An arginine on one of the target's helices is the most distinctive residue of this site, since the binder meets it with both backbone hydrogen bonds and side chains. The target is the nicotinamide-nucleotide amidohydrolase PncC from Alphaproteobacteria, and its partner is a 70-residue minibinder. The structures and binding effects described here may be plausible, but all are computed and none is measured.

Target sequence: MLPDTFLARMPDALMRLRTAGRRIVTAESCTGGLLAASLTHAAGSSDVVAGGFVTYSNSMKHHTLGVSLNLLERHGAVSREVAAAMAQGALAHAPDANMAVSITGIAGPGGAVPDKPVGLVWFGTACGGQVDTVSHVFAGTRTEIRAQAVRIALSLLLDHADRLNAG

Starting binder: SPPMFDILFAGLDPSERASFLKFLVSLAKRVAKRGDKAMLRSMLAYLEKNRGDYDKKDVEELMRKVREAL

Backbone model:
């Protein structure tokens, strides 16, 4: 759960997104809906947040967001390729949205594989035909990794909004 | 409107600070590559105000890189 002091900032986050004309859809895995819950914490979020998907299993990523089984098999769920596909899929299935953000990662305490440590999280964004990805390896407990992932996903949205508002 | 970093880092636990400094390094590189001077200035202002929250050597190195990109 994100702290109350962070949640108290969500009206400001929504204001920036609203001013930038952004209507957001989320695609979450390891964060389990925490990003969507954070964004919708504030009253008035409905004109910025179109909705969200929680696709925890590979079957849900494929069936709900159209992430190819080939990508899941070749790269694993926690990968640049799947994060991109999740964001694209969320945007394609959310006609009211014009921007998507995706989160897929290893929150721990288990789940590490040789090339993917606990704390590895991939993020995707999709907007206007552009798809971007970034990753980070977070330290801490499962709870802390999930909370950090929410903050980083928000930063991607706000970075985008601030660029539009400055132009 | 408040700086993005005031929103993002509200209530940040001390145990999370090192990870977020690494994130800020990554963000600075992306922002510099696209030439976004307004974001670089906002980042520098945040770092100057909050430098005591981070490892001194690491934060000074990040601030130097941000200044060079301006």
């Amino acid at each position: 759960m994100l702290p109350d002091t962070f949640l108290a900032r969500m009206p400001d986050a929504l204001m920036r997104l609203r001013t930038a004309g952004r209507r957001i859809v989320t695609a979450e895995s390891c964060t389990g809906g925490l990003l969507a819950a954070s964004l919708t914490h504030a009253a008035g979020s409905s004109d910025v947040v179109a909705g969200g998907f929680v696709t925890y299993s590979n079957s849900m990523k494929h069936h709900t967001l159209g992430v190819s089984l080939n990508l899941l098999e070749r790269h694993g769920a926690v990968s640049r390729e799947v994060a991109a596909a999740m964001a694209q899929g969320a945007l394609a299935h959310a006609p009211d949205a014009n921007m998507a953000v995706s989160i897929t990662g290893i929150a721990g305490p288990g789940g590490a594989v040789p090339d993917k440590p606990v704390g590895l999280v991939w993020f995707g964004t999709a907007c206007g035909g552009q798809v971007d990805t970034v990753s980070h390896v977070f330290a801490g407990t499962r709870t802390e990794i999930r909370a950090q992932a929410v903050r980083i996903a928000l930063s991607l949205l706000l970075d985008h909004a601030d660029r539009l508002n400055a132009g | 409107s408040p700086p993005m970093f005031d929103i993002l880092f509200a209530g940040l636990d001390p145990s999370e600070r090192a990870s977020f400094l690494k994130f800020l390094v990554s963000l600075a590189k992306r922002v510099a590559k696209r030439g976004d001077k307004a974001m670089l200035r906002s980042m520098l202002a945040y770092l100057e105000k909050n430098r005591g929250d981070y490892d001194k050597k690491d934060v000074e190195e990040l601030m130097r890189k941000v200044r060079e990109a301006l």

Every mutation is in the binder, and each design is built on and compared with the best design so far. The first, M4H, replaces a helix 1 methionine lying against the target's Leu158 and Asp159. Its predicted effect on binding is strongly detrimental. The binder cannot be placed reliably, perhaps because a polar, rigid ring covers a leucine less well than flexible methionine does.

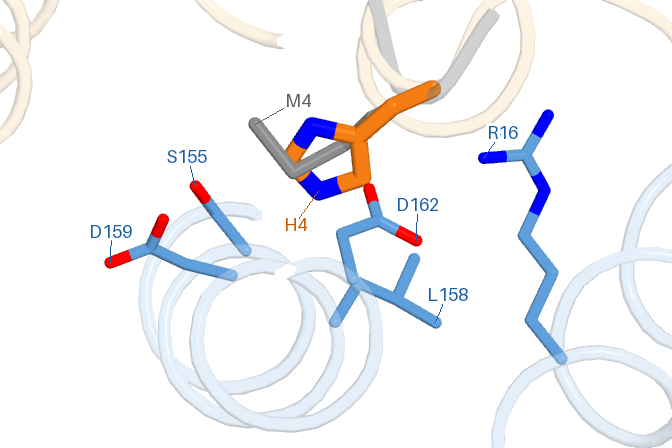
M4H near the target's Ser155, Leu158 and Asp159, with the old side chain gray, the new one orange and target residues blue. Here and below, any dashes link polar atoms that lie close in one sampled model; the text counts only contacts that most of the models share.

Next come D13P and S19N. The binder's Asp13 sits in a loop near the like-charged target Glu144, while its Ser19, on helix 2, touches target Phe138 and hydrogen-bonds with His136, Ala139 and Gln148. This is predicted to be a far better binder, and both mutations carry forward. Pro13 makes no lasting contact, and Asn19 rests on target Phe138 and Ala139, keeping the bond to the Ala139 backbone. Relief of repulsion and a closer fit could both contribute, although the binder's Phe20 loses its contacts and its Glu16 now approaches target Glu144.

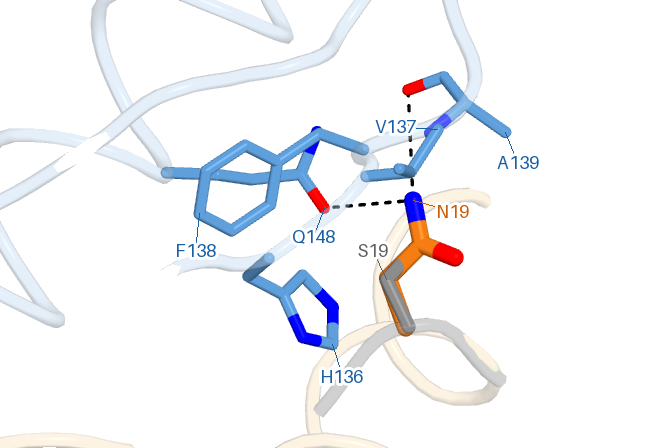
S19N beside the target's His136, Phe138, Ala139 and Gln148.

E16S and R34K both alter helix 2. Glu16 lies against target Glu144 and Gln148, and Arg34 forms a salt bridge with target Asp159 while leaning on Arg163. With these mutations, modelled affinity falls sharply. Ser16 retains only the Gln148 contact, and Lys34 loses the bridge while staying near the positive Arg163. A new salt bridge from binder Asp36 to that arginine apparently cannot compensate.

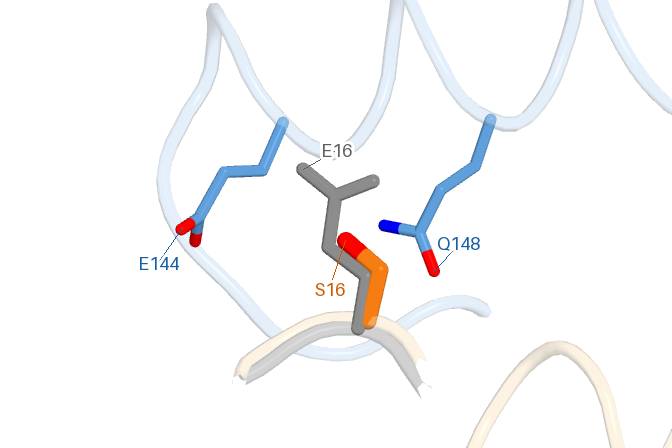
E16S with the target's Glu144 and Gln148.

A10L and L12A change the loop after helix 1, where Ala10 touches target Arg9 and bonds through its backbone to target Arg151, the arginine described at the outset. Leu12 rests against Arg151 too. The computed effect is severely unfavorable, and no dependable binding mode emerges. Added bulk at one position or lost bulk at the other could unsettle the loop.

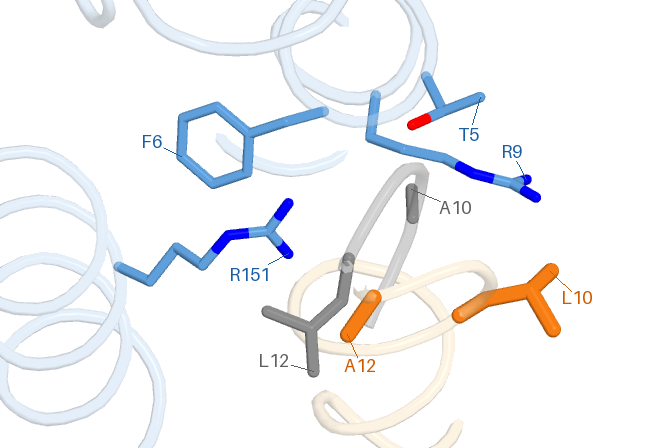
A10L and L12A among the target's Thr5, Phe6, Arg9 and Arg151.

Pairing L12A with R34K changes the leucine on target Arg151 and the arginine bridging to target Asp159. The prediction is a much poorer binder. Ala12 only grazes Arg151, Lys34 holds no stable contact, and binder Phe23 leaves target Ser155. These losses seem to outweigh gains elsewhere, including a salt bridge from binder Glu16 to Arg151, but the blame cannot be divided between the mutations.

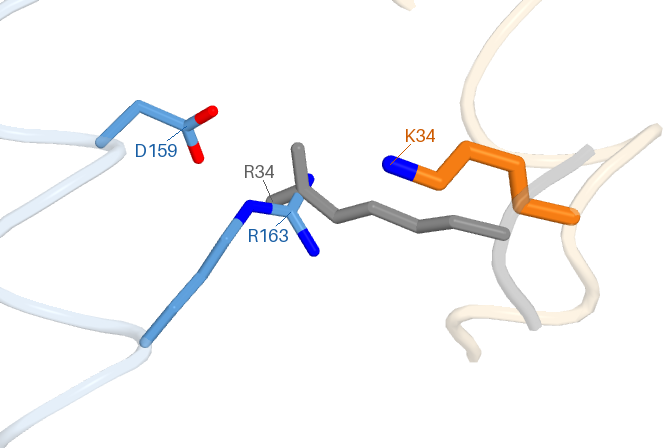
R34K beside the target's Asp159 and Arg163.

K22R swaps a helix 2 lysine that has no regular target partner, and R34E reverses the charge facing target Asp159. Expected affinity drops steeply, and the complex becomes uncertain. Repulsion between Glu34 and Asp159 is a reasonable suspect, though K22R is not tested alone.

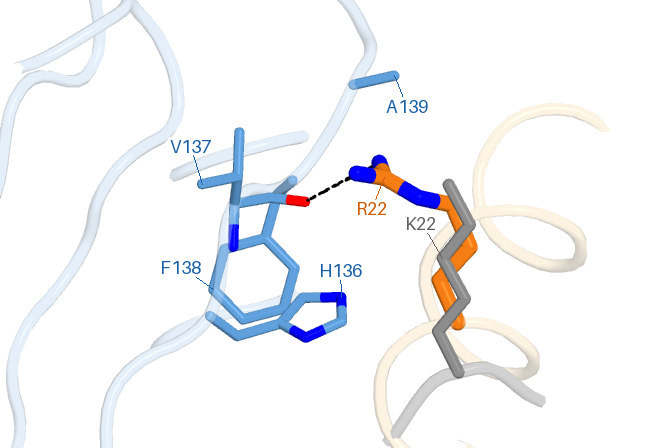
K22R near the target's His136, Val137, Phe138 and Ala139.

F9A removes a helix 1 ring that only brushes target Arg151. The modelled effect on binding is favorable, making this the best design so far. Ala9 brushes the same residue just as lightly, so the contacts do not explain the gain.

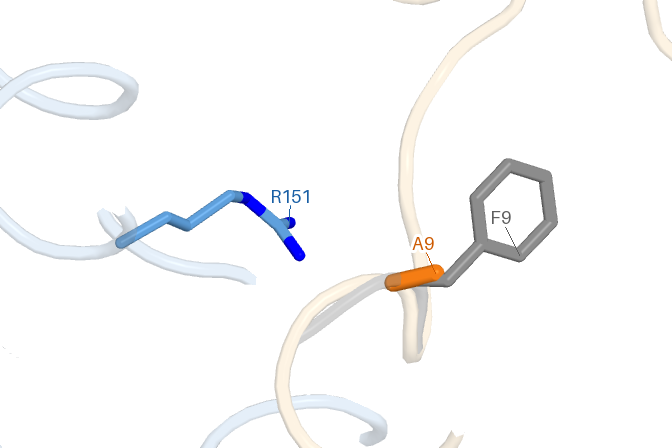
F9A with the target's Arg151.

R17A on helix 2 and K65R on helix 4 change residues with no persistent target contact. The design is predicted to bind about as well as the best so far, and neither mutation is kept. Both new side chains also stay clear of the target, which fits the result.

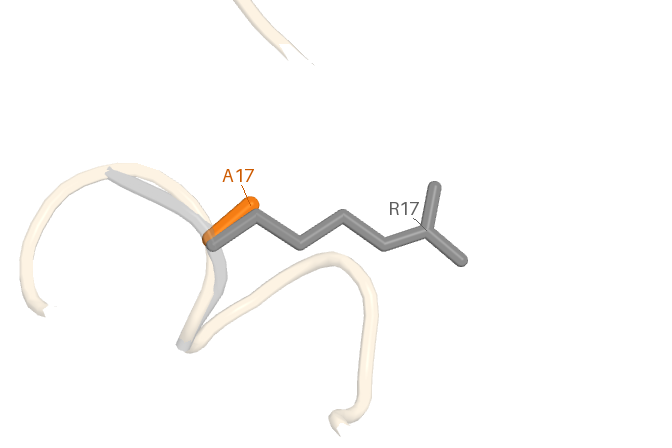
R17A, with no target residue close enough to show.

I7L and S15Y come next. Ile7, on helix 1, nestles among the target's Arg9, Asp12, Ala13, Arg16 and Leu158, and Ser15, on helix 2, hydrogen-bonds to target Glu144. Computed affinity falls a long way. Leu7 keeps those neighbors except Arg16, while Tyr15 lies against Glu144 without the hydrogen bond. Either the altered branching or the loss of a short, well-placed hydroxyl group could be responsible.

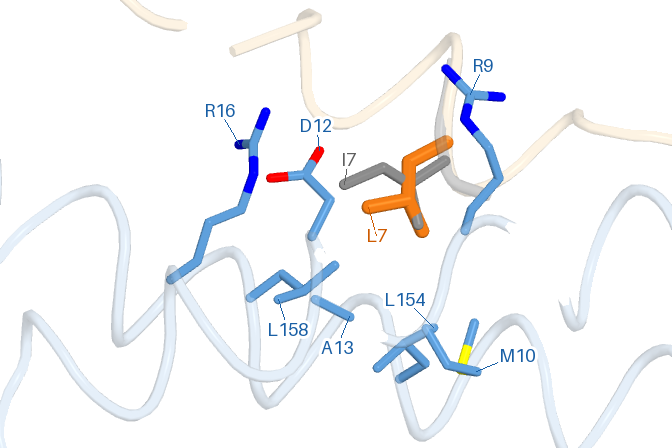
I7L amid the target's Arg9, Asp12, Ala13, Arg16 and Leu158.

N19S is combined with K65R, which lies away from the interface. In the best design so far, Asn19 contacts target Phe138, Ala139 and Gln148, hydrogen-bonding to Gln148 and the Ala139 backbone. The predicted effect is very harmful, leaving no trustworthy arrangement of the complex. Since K65R was tolerated alongside R17A, suspicion falls on the serine.

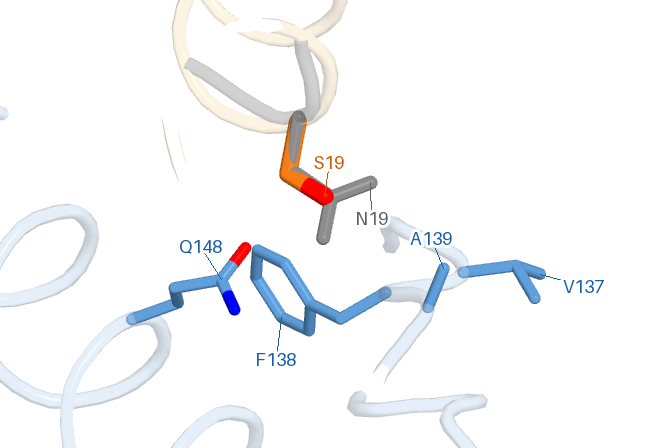
N19S laid onto the earlier design's pose, near target Phe138, Ala139 and Gln148.

R34M, on its own, removes the charge that pairs with target Asp159 next to Arg163. The result is expected to be a poorer binder. Met34 still leans on Arg163, and binder Asp36 gains a salt bridge to it, but the bridge to Asp159 is gone. A long side chain seems to do only part of the job here without a positive tip.

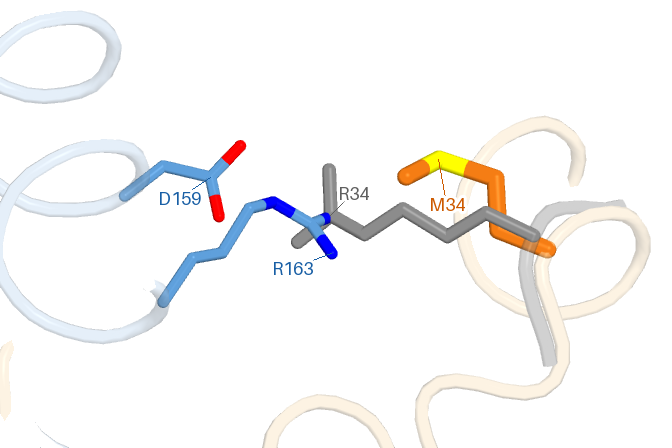
R34M with the target's Asp159 and Arg163.

N19S now appears alone, shortening the side chain that meets target Phe138, Ala139 and Gln148. Predicted affinity falls heavily, and the binder has no clear placement. This isolates the value of Asn19, whose amide probably spans the target's strand edge and neighboring helix better than a hydroxyl can. Serine did make hydrogen bonds here in the starting design, so such bonds alone are not the whole explanation.

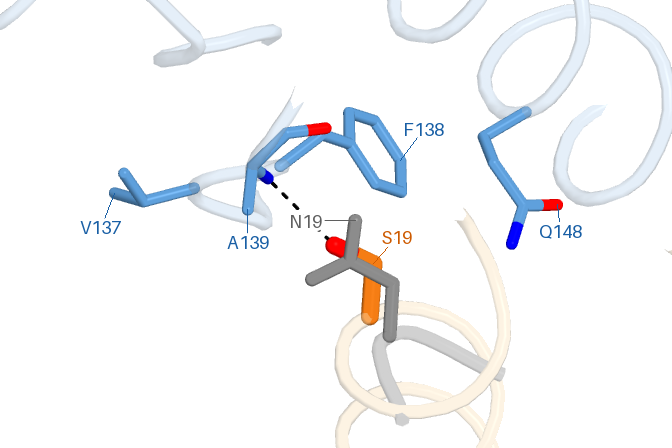
N19S beside the target's Val137, Phe138, Ala139 and Gln148.

L8W is paired with R30L. Leu8, on helix 1, sits against target Leu154 and Ser155 with its backbone bonded to Arg151, while Arg30, on helix 2, skims target Val134, His136 and Leu156. The effect on modelled binding is strongly negative, and no reliable complex is found. Tryptophan may be too large for the leucine's space, though a cost from R30L cannot be excluded.

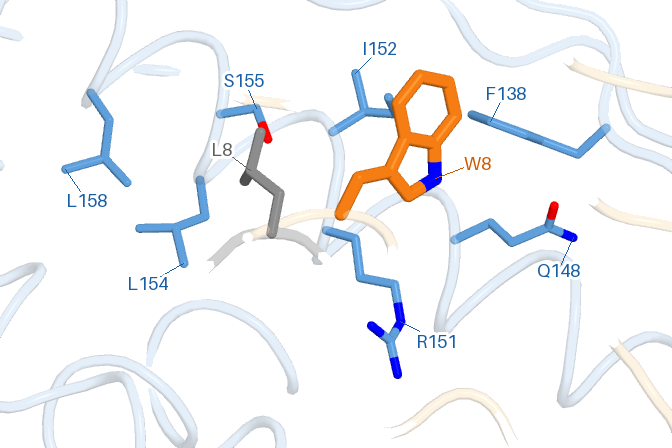
L8W among the target's Arg151, Ile152, Leu154, Ser155 and Leu158.

A10R changes the loop alanine whose backbone bonds to target Arg151. This is computed to be a far weaker binder, with no settled position on the target. The target's Arg9 and Arg151 could repel the new charge, but the earlier design containing Leu10 also fared badly, so size may matter as well.

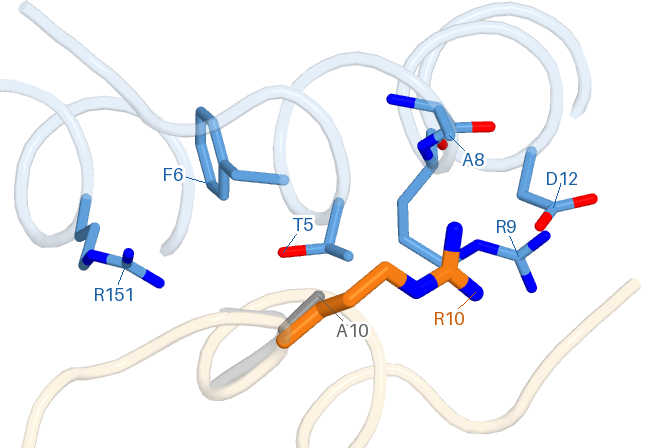
A10R laid onto the earlier design's pose, near target Thr5, Arg9 and Arg151.

L12Y puts an aromatic ring where the loop leucine lies along target Arg151. Expected affinity declines greatly, and the binding geometry is unresolved. A rigid ring may fit this space poorly, and the designs containing Ala12 hint that a very small side chain is no solution either.

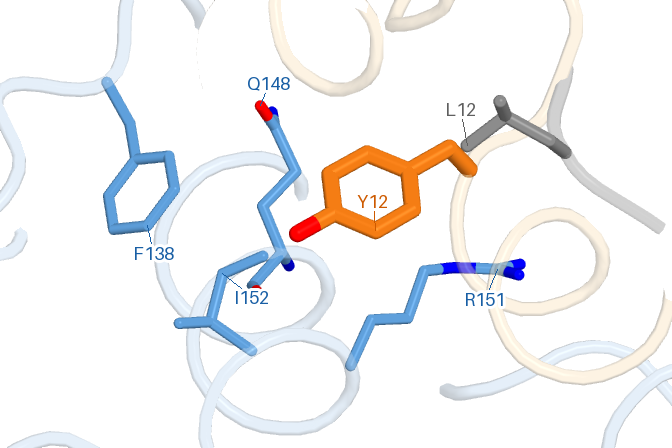
L12Y laid onto the earlier design's pose, by target Phe138, Gln148, Arg151 and Ile152.

P3S replaces a proline near the N terminus that just reaches target Arg16, and L27F replaces a helix 2 leucine with no consistent contact. The predicted effect is beneficial, and both carry forward. Ser3 remains marginal, whereas Phe27 now rests on target Asp159. The binder's Met4 also gains target Ser155 and its Leu8 gains target Leu158, while its Phe23 loses target His136. The larger ring plausibly fills a gap, but its share cannot be separated from that of P3S.

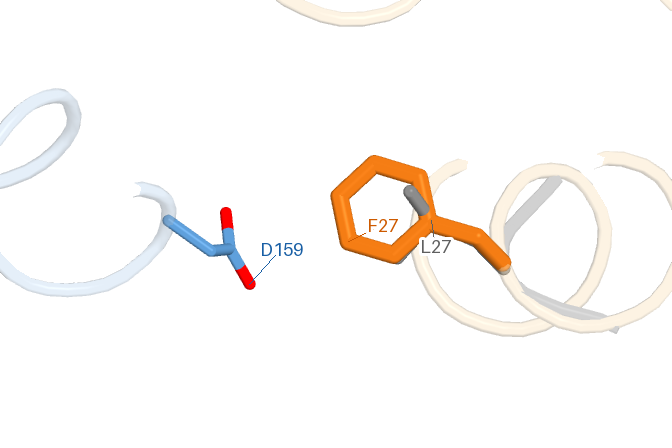
L27F with the target's Asp159.

I7Y and L8D alter neighbors on helix 1. Ile7 lies between the target's N-terminal helix and its Leu158, and Leu8 covers target Leu154, Ser155 and Leu158. The modelled binder is much worse than the best so far, and its orientation is uncertain. Burying a carboxylate against leucines should be costly, and tyrosine may crowd the isoleucine's niche.

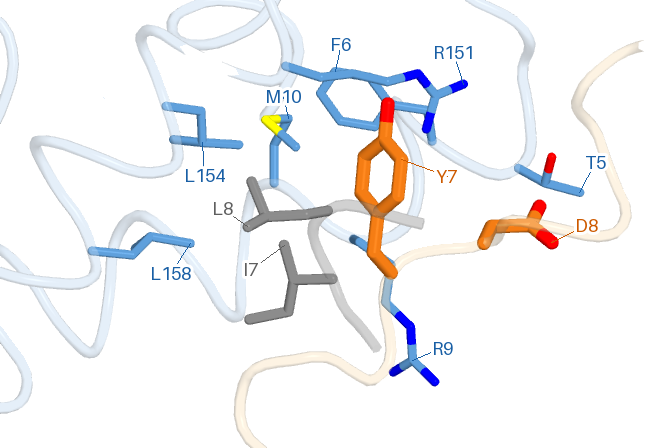
I7Y and L8D laid onto the earlier design's pose, among target Arg9, Arg151, Leu154 and Leu158.

L12M changes the leucine against target Arg151, and K56P changes a helix 4 lysine outside the interface. Predicted affinity holds roughly steady, and the pair is not retained. Met12 preserves the contact, suggesting that a flexible hydrophobic chain of similar size can serve, and Pro56 stays off the target. The binder's Glu16 gains a salt bridge to Arg151 and its Phe23 regains target His136, while its Leu8 loses target Leu158.

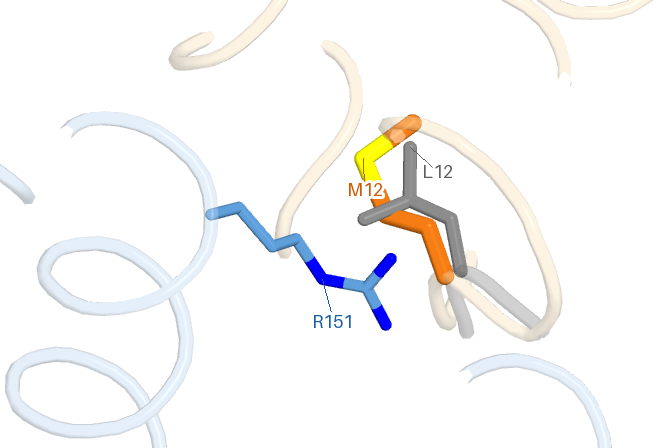
L12M beside the target's Arg151.

P2R and G11Y both affect loops. Pro2 touches target Arg9 and Asp12 and bonds through its backbone to Arg16, and Gly11 makes a backbone hydrogen bond to target Thr5. The computed effect is highly detrimental, with no credible placement of the binder. The new arginine could be repelled by the target's arginines, or tyrosine could block a turn that glycine permits.

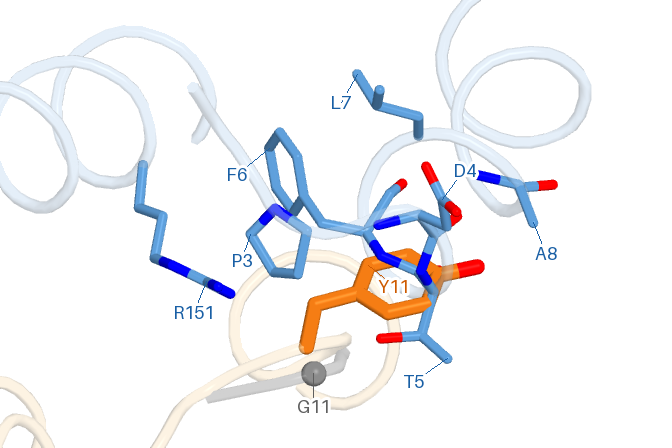
G11Y laid onto the earlier design's pose, near target Thr5, Phe6 and Arg151.

The best design overall is the one that added P3S and L27F to D13P, S19N and F9A. It is predicted to bind far better than the start, and its interface is modelled with confidence.

Final binder: SPSMFDILAAGLPPSERANFLKFLVSFAKRVAKRGDKAMLRSMLAYLEKNRGDYDKKDVEELMRKVREAL

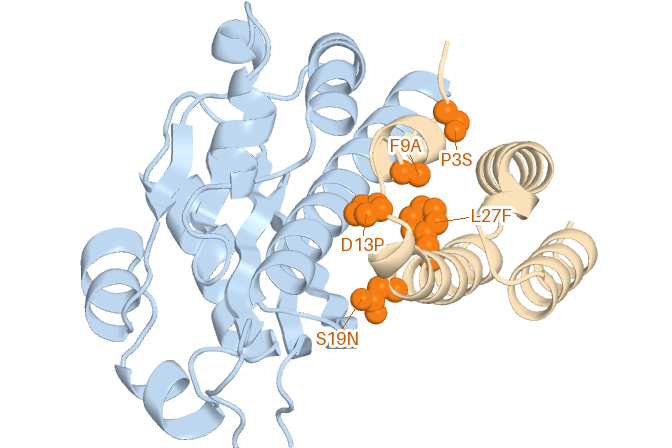
The whole final complex, with the target pale blue, the binder pale orange and side chains that differ from the start as orange spheres.

For this target, the predictions favor medium-sized hydrophobic side chains on the binder's first helix: Met4, Ile7 and Leu8, gathered around target Leu158. The following loop does best with small residues at Ala10 and Gly11, whose backbones bond to target Arg151 and Thr5, and with leucine or probably methionine at position 12 against Arg151.

Along the binder's second helix, they favor Ser15 bonding to target Glu144, Asn19 at target Phe138 and Ala139, Phe23 over target Ile152 and Ser155, and both Phe27 and Arg34 at target Asp159. Single mutations support Met4, Ala9, Ala10, Leu12, Asn19 and Arg34 most directly, while the other preferences rest on paired mutations or contacts alone. The predictions argue against polar or oversized residues in the hydrophobic patch, bulky additions to the loop around target Arg151, shortening the binder's Asn19, and giving up the salt bridge to target Asp159.